A binder for this site must accommodate exposed hydrocarbon and charges of both signs within one small area. The target, an RNA polymerase sigma factor 54 core-binding domain-containing protein from Rhizobacter sp. Root404, presents helices bearing acidic, basic and nonpolar side chains beside a loop of leucines and prolines.

Target sequence: MHAHLRAQAERLPLPEAERTLVGTIIDALDDDGYFRQDLADVAARAGLDLERDYFELNTALRLVQSLQPAGVGARTLAESALLQMRRRVRGAAARRASPGSTRDPR

Starting nanobody (VHH) sequence: QVQLVESGGGLVQAGGSLRLSCAASRRTFDLLGMAWFRQAPGKEREFVAKINRFEGTTTYGDSVKGRFTISRDNAEYLVYLQMDSLKPEDTAVYYCAADVLYDDGTDPDDFDYWGQGTQVTVSS

Modelled complex:
Amino acid sequence: MHAHLRAQAERLPLPEAERTLVGTIIDALDDDGYFRQDLADVAARAGLDLERDYFELNTALRLVQSLQPAGVGARTLAESALLQMRRRVRGAAARRASPGSTRDPR
Amino acid sequence: QVQLVESGGGLVQAGGSLRLSCAASRRTFDLLGMAWFRQAPGKEREFVAKINRFEGTTTYGDSVKGRFTISRDNAEYLVYLQMDSLKPEDTAVYYCAADVLYDDGTDPDDFDYWGQGTQVTVSS
């Protein structure tokens, strides 16, 4: 799970600080891919403060939640179900609507 | 905390031009991809244009290709939509949106941050 997520994140053109946060969140996932740790504790490990740096931390978490498989990075089973539902709709629409407009994220 | 503010909407005659602006915070502009969507009365929200955050690569909806141009001013953290050769069918509320994901999605459900919208009305 973790190595697969890191490989995906490495293909994204992220600034170094954001890449570090994404890696920290990936490392904090349990073996089933859930984010069960306290985001404040994860922030402190990265030398950040949750209240001050909430946008960056939440953006990094949301970016991890966008990776494969659908539902990864969810904090609860209910959130995982919502993420999987959105991914199913997005995947179907992208395949049908715009085969030539998708950009390789490399 | 993320705020997107559209401006430049209004009434314009068919064949005319209009330029919309979207003001974004520095953090939004540096961390997210930016797009325009529109919604006409009784229709679903339609993708108009997207510009990625790093390479400046642009993508357009089929109905606006060749007439609309998305661009960015990195110094002012602004995204523009230049709309030329406007038609009555372009009448809609236009929304600026920001994408947490990387740039390949055009489904409005994949965009996490939205402006309030600005009305564009094209009269015949």

All structures are computed, and each change in binding reflects a model's assessment of the interface rather than a measurement. Numbering is sequential along each chain and follows no antibody scheme.

Initially, the binder's CDR1 lies against target Phe55 and Glu56, CDR2 meets target Pro13 and Glu18, and CDR3 covers target Thr59, Arg62 and Ser66, reaching to Arg86 and Arg90. Each mutant is made from the working design, the best binder sequence so far.

Glutamine in place of Asp104 is predicted to be neutral. The pose shifts, but neither side chain at this CDR3 position keeps a steady contact with the target, which may explain the indifference. Asp104 stays.

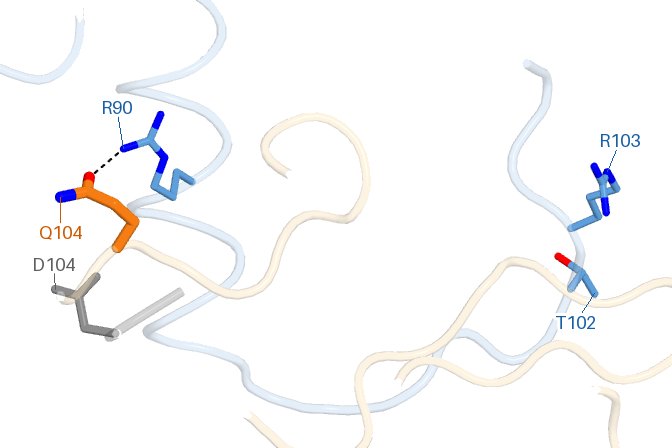
Glutamine (orange) in place of Asp104 (gray), with target Arg90, Thr102 and Arg103 (blue). Throughout, dashed lines are the polar contacts of just the one model drawn; some don't hold up in repeat predictions, and the text doesn't count them.

With proline in place of Val100 and lysine in place of Asp104, the modelled interface improves. Proline rests on target Thr59 and Arg62 as valine does, while lysine only grazes target Arg90. The binder shifts, extending its Phe54 onto target Leu12 and Leu14 and hydrogen bonding its Asp112 to target Asn58, at the cost of some contact with target Arg86 and Arg90. This mutant cannot separate the two substitutions, and both enter the working design.

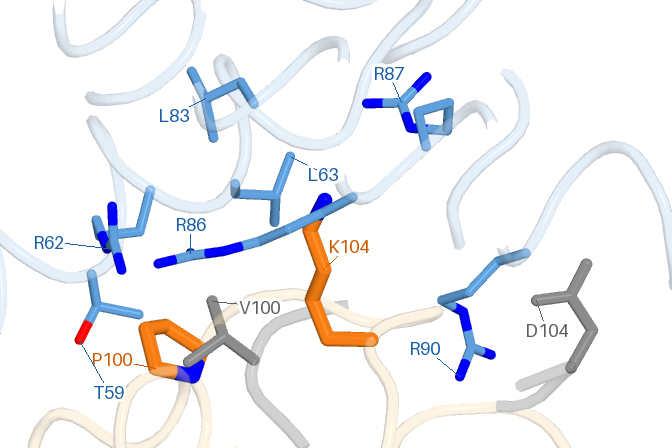
Proline in place of Val100 and lysine in place of Asp104, with target residues including Thr59, Arg62 and Arg90.

Glutamate in place of Asp109 is computed to be unfavorable. The aspartate only brushes target Arg86, yet the mutant cannot be placed on the target with confidence. So slight a contact does not explain the result.

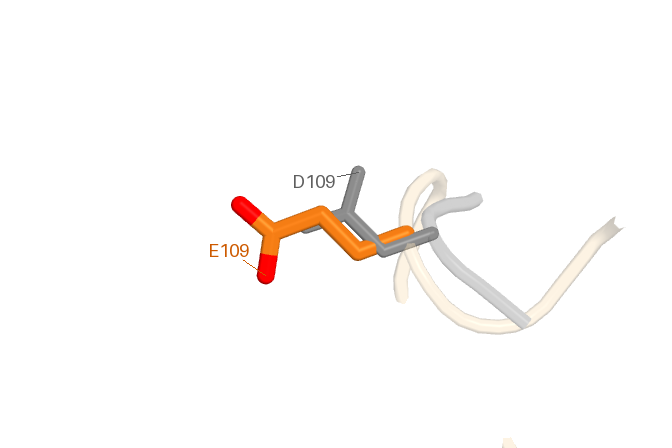
Glutamate in place of Asp109, with no target residue near enough to draw.

Lysine in place of Arg26 is expected to reduce affinity. This CDR1 arginine hydrogen bonds to the backbone of target Arg52, lies against target Phe55 and forms a salt bridge with target Glu56; the mutant has no reliable pose. Since lysine keeps the charge, the flat guanidinium group and its several hydrogen bond donors probably matter too.

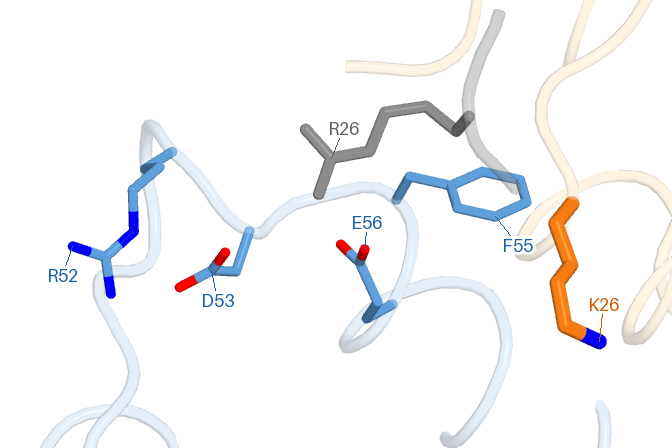
Lysine in place of Arg26, laid onto the earlier pose, with target Arg52, Asp53, Phe55 and Glu56.

Valine in place of Pro100, together with isoleucine in place of Leu101, gives a poorer predicted binder. The original pair covers target Thr59, Arg62 and Ser66, whereas the mutant's position is uncertain. Adjacent β-branched residues may suit this loop badly, though neither can be blamed alone.

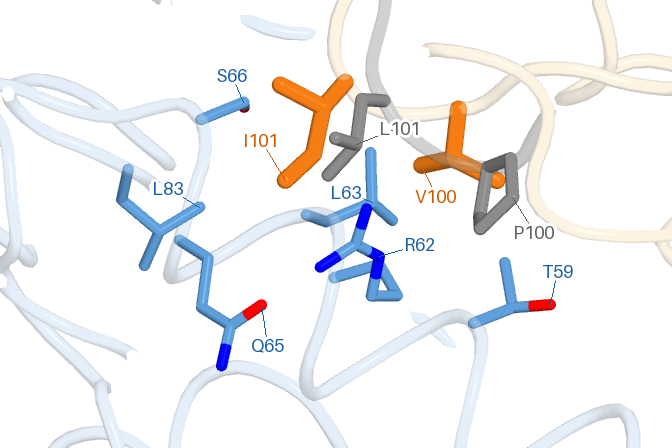
Valine in place of Pro100 and isoleucine in place of Leu101, with target residues including Thr59, Arg62 and Ser66.

Serine in place of Leu101 is predicted to be beneficial. Leucine presses against target Arg62 and Ser66, while serine only skims these and target Leu63. However, target Arg62 gains a salt bridge from binder Asp99 and a backbone hydrogen bond with binder Asp110, and binder Phe29 settles onto target Phe55. A smaller side chain may give its polar neighbors room to reach the arginine. Ser101 is carried forward.

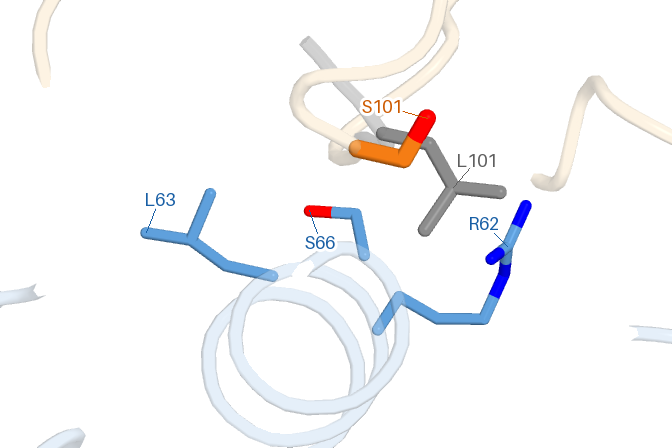
Serine in place of Leu101, with target Arg62, Leu63 and Ser66.

With tryptophan in place of Phe54 and methionine in place of Asp110, the modelled interface deteriorates sharply. Phe54 fits against target Leu12, Pro13 and Leu14, and Asp110 makes the backbone bond to target Arg62. No dependable pose emerges for the mutant; the larger ring, the lost charge or both could be responsible.

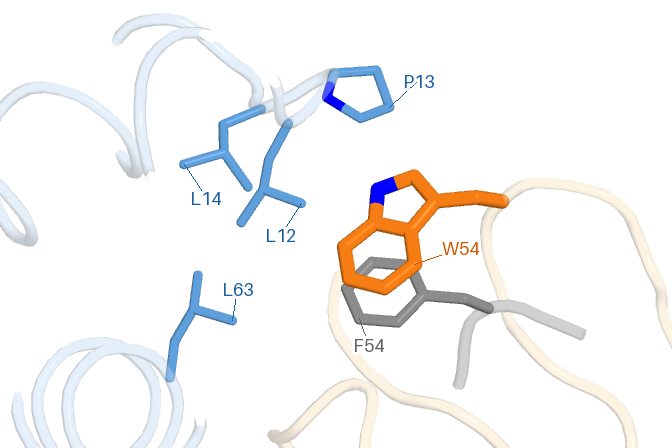
Tryptophan in place of Phe54, with target Leu12, Pro13, Leu14 and Leu63.

Phenylalanine in place of Arg53 is computed to be strongly unfavorable. The CDR2 arginine forms a salt bridge with target Glu18, and without it the binder is not confidently docked. A nonpolar ring would presumably leave that carboxylate unpaired.

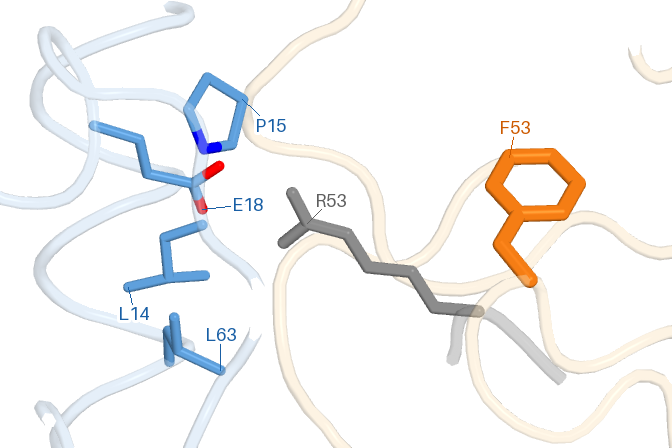
Phenylalanine in place of Arg53, laid onto the earlier pose, with target Leu14, Pro15, Glu18 and Leu63.

Glutamate in place of Arg26 is expected to reduce affinity greatly. In the working design the arginine pairs with both Asp53 and Glu56 of the target. The mutant's contacts cannot be assigned, but repulsion from these acids would explain why reversing the charge is so costly.

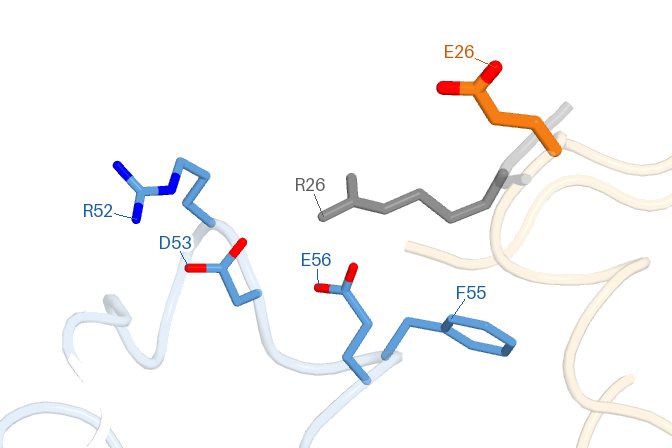
Glutamate in place of Arg26, with target Arg52, Asp53, Phe55 and Glu56.

Aspartate in place of Ser101 yields a much poorer predicted binder. Serine's light touch on target Arg62, Leu63 and Ser66 gives way to an uncertain pose. Although an arginine is nearby, it already has acidic partners, and another carboxylate may repel them or be costly to strip of water.

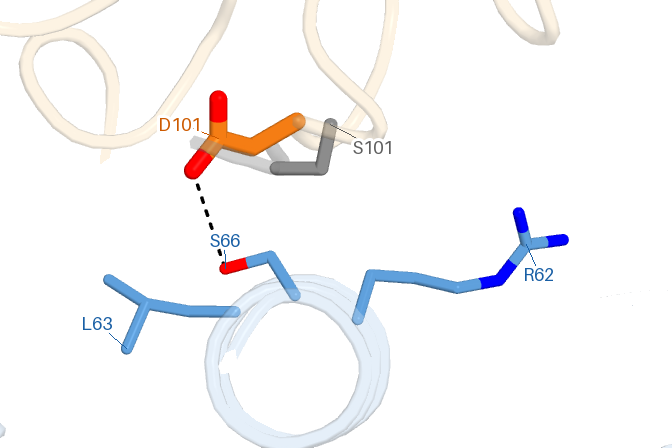
Aspartate in place of Ser101, with target Arg62, Leu63 and Ser66.

Threonine in place of Asp30 is predicted to be deleterious. Either residue rests on target Pro15, so the cause seems to lie elsewhere in CDR1. Binder Thr28 gives up its hydrogen bond and packing with target Glu56 and meets target Phe55, which loses its contact with binder Arg26.

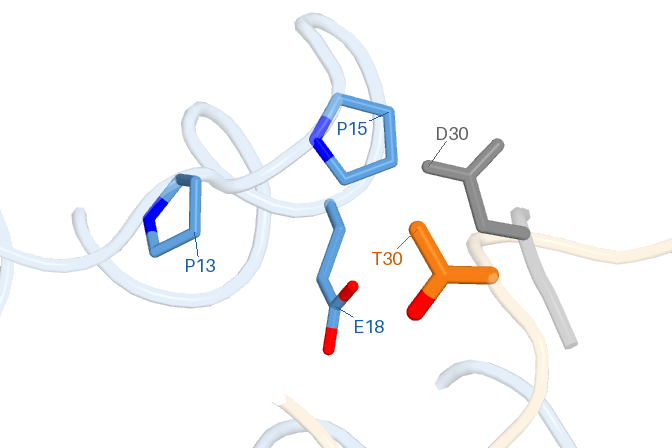
Threonine in place of Asp30, with target Pro13, Pro15 and Glu18.

Methionine in place of Phe29 makes the modelled interface deteriorate markedly. The ring nestles among target Ala17, Glu18, Phe55, Glu56 and Thr59, whereas methionine holds no lasting contact. The pose moves, and binder Arg26 and Tyr113 lose hydrogen bonds to the target backbone. Hydrophobicity alone apparently cannot replace a broad, rigid ring.

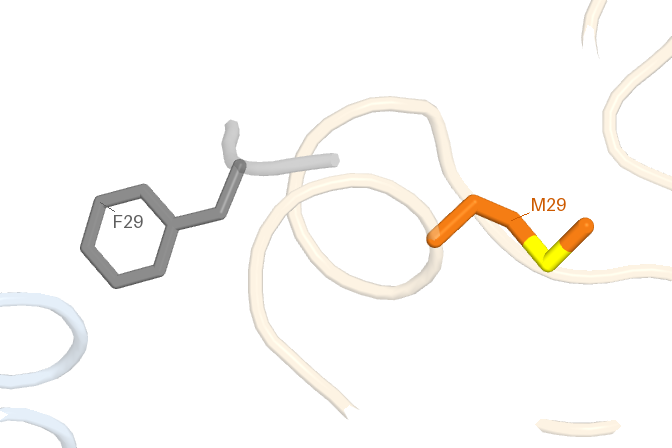
Methionine in place of Phe29, with the old binder laid onto the new pose and no target residue near enough to draw.

Arginine in place of Lys104, combined with alanine in place of Tyr113, is computed to be highly unfavorable. Lys104 has no steady partner, but Tyr113 lies on target Phe55 and hydrogen bonds to target Asn58, Thr59 and the helix backbone. The mutant cannot be positioned reliably. Loss of the tyrosine is the likelier cause, although it is not isolated here.

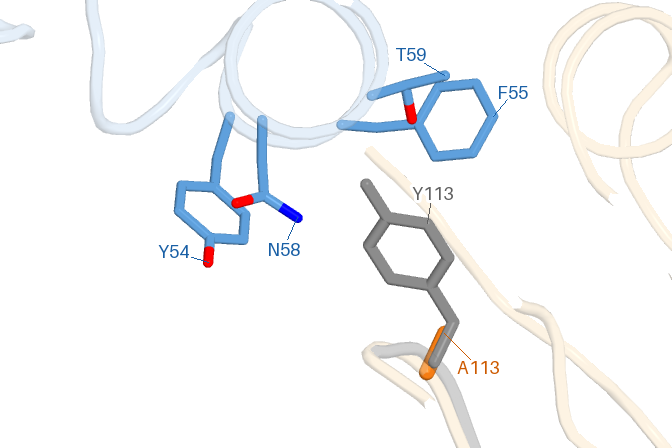
Alanine in place of Tyr113, laid onto the earlier pose, with target Tyr54, Phe55, Asn58 and Thr59.

A mutant with leucine in place of Phe54 and glutamate in place of Asp109 is a far poorer predicted binder. Leucine reaches only Pro13 of the target loop, and glutamate exchanges the salt bridge that Asp109 now makes with target Arg86 for a backbone hydrogen bond. In the shifted pose, binder Thr28 parts from target Glu56, and binder Asp103 from target Arg87. Both substitutions may contribute.

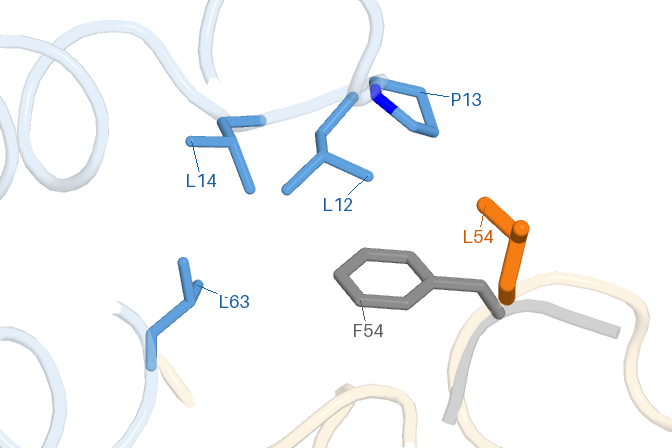
Leucine in place of Phe54, with target Leu12, Pro13, Leu14 and Leu63.

Leucine in place of Tyr102 is expected to enhance affinity. It preserves the contact with target Leu12 and the backbone hydrogen bond to target Ser66, and adds packing against that serine. The compact aliphatic side chain seems to fit here better than a phenol. Leu102 joins the working design.

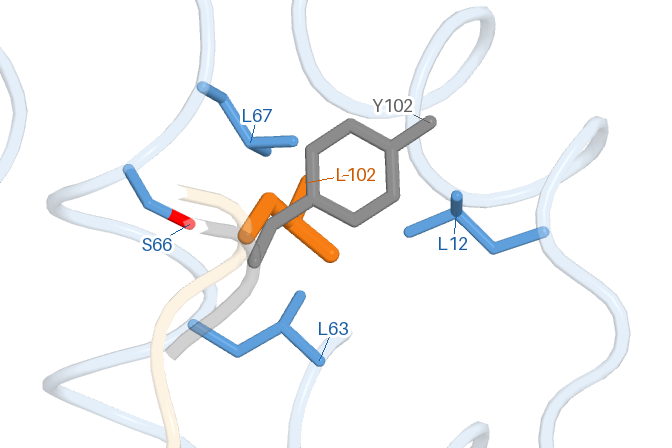
Leucine in place of Tyr102, with target Leu12, Leu63, Ser66 and Leu67.

Valine in place of Pro100, now on its own, is predicted to be strongly deleterious. Both residues contact target Thr59 and Arg62, but the pose changes: binder Arg26 loses bonds to target Arg52 and Asp53, and binder Thr28 its hydrogen bond to target Glu56. Proline's restricted backbone probably shapes CDR3 so that CDR1 can also seat well.

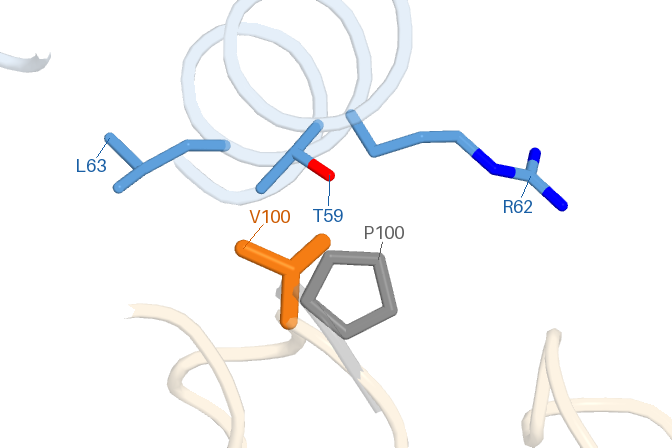
Valine in place of Pro100, with target Thr59, Arg62 and Leu63.

With leucine in place of Phe54 and phenylalanine in place of Leu102, the modelled interface deteriorates severely. Leu54 again touches only target Pro13. Phe102 spreads over target Leu12, Pro13, Leu14 and Leu63 but abandons target Ser66, and binder Asp103 loses its salt bridge to target Arg87. Covering the target loop from another position apparently does not compensate, though the two effects are entangled.

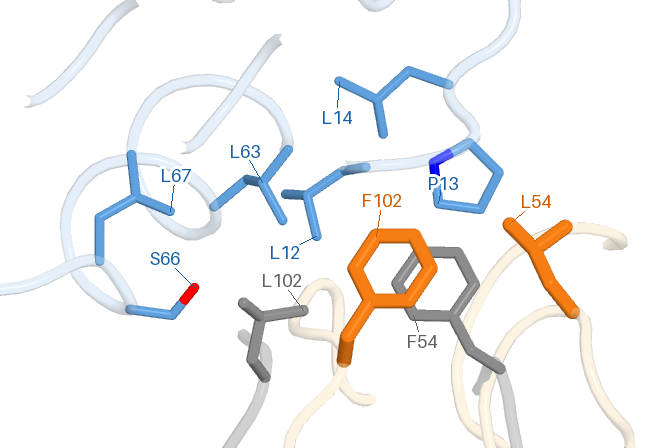
Leucine in place of Phe54 and phenylalanine in place of Leu102, with target residues including Leu12, Pro13, Leu14 and Ser66.

Glutamate in place of Asp112 is computed to be very unfavorable. The hydrogen bond to target Asn58 and salt bridge to target Arg62 survive, but packing against that arginine does not. Backbone hydrogen bonds from binder Asp110 to target Arg62 and from binder Tyr113 to target Phe55 also disappear, suggesting that the extra methylene displaces its neighbors.

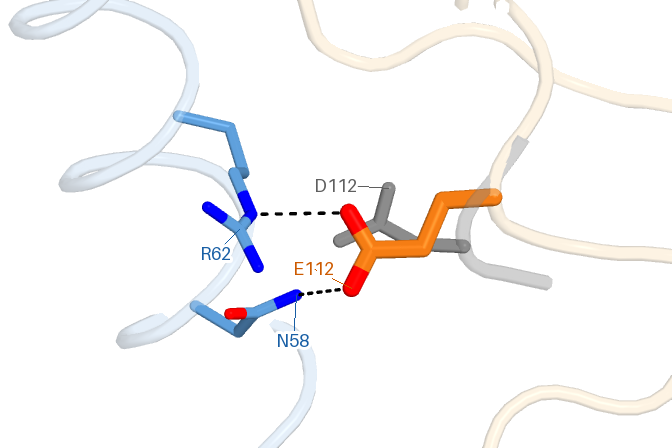
Glutamate in place of Asp112, with target Asn58 and Arg62.

Tryptophan in place of Tyr113 is expected to reduce affinity substantially. The indole lies against target Tyr54, Phe55 and Asn58 but makes none of tyrosine's hydrogen bonds. Added aromatic surface appears to be a poor exchange for the hydroxyl group.

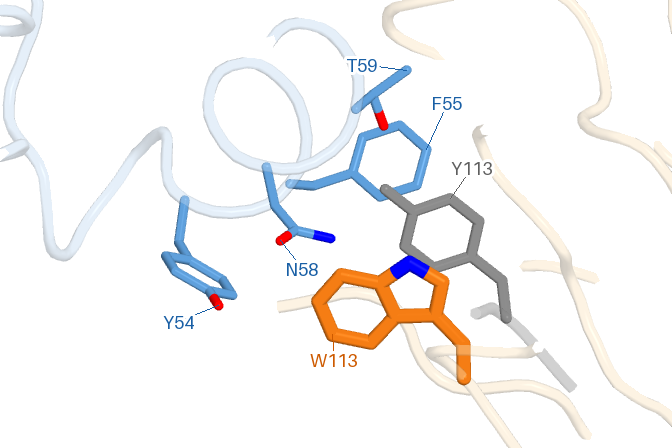
Tryptophan in place of Tyr113, with target Tyr54, Phe55, Asn58 and Thr59.

The best design overall carries proline in place of Val100, serine in place of Leu101, leucine in place of Tyr102 and lysine in place of Asp104. It is a far better predicted binder than the starting nanobody, and its interface is modelled with confidence.

Final sequence: QVQLVESGGGLVQAGGSLRLSCAASRRTFDLLGMAWFRQAPGKEREFVAKINRFEGTTTYGDSVKGRFTISRDNAEYLVYLQMDSLKPEDTAVYYCAADPSLDKGTDPDDFDYWGQGTQVTVSS

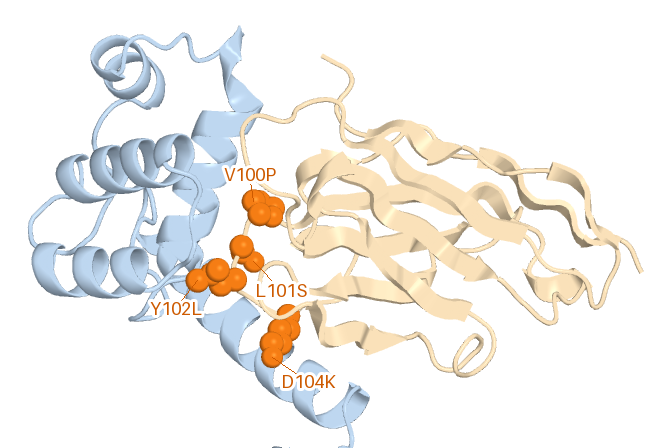
The final complex, with the target pale blue, the binder pale orange and the side chains that differ from the start as orange spheres.

For this target, the predictions favor binder arginines at 26 and 53, the first facing target Asp53 and Glu56 and the second target Glu18. They favor phenylalanine at 29, against the helices, and probably at 54, on the nonpolar loop, although that position is never varied alone. Tyrosine at 113 supplies both packing and hydrogen bonds. Elsewhere in CDR3, the preferred pattern is a rigid proline at 100, a small neutral residue at 101 and leucine at 102, with aspartates at 99, 103, 110 and 112 meeting the target's arginines; position 104 has no steady contact.

The predictions discourage acids at 26 or 101, threonine at 30, and several replacements that look conservative: lysine at 26, methionine at 29, glutamate at 109 or 112, and tryptophan at 113. At this modelled interface, a side chain needs a suitable length and shape as well as a suitable charge or polarity.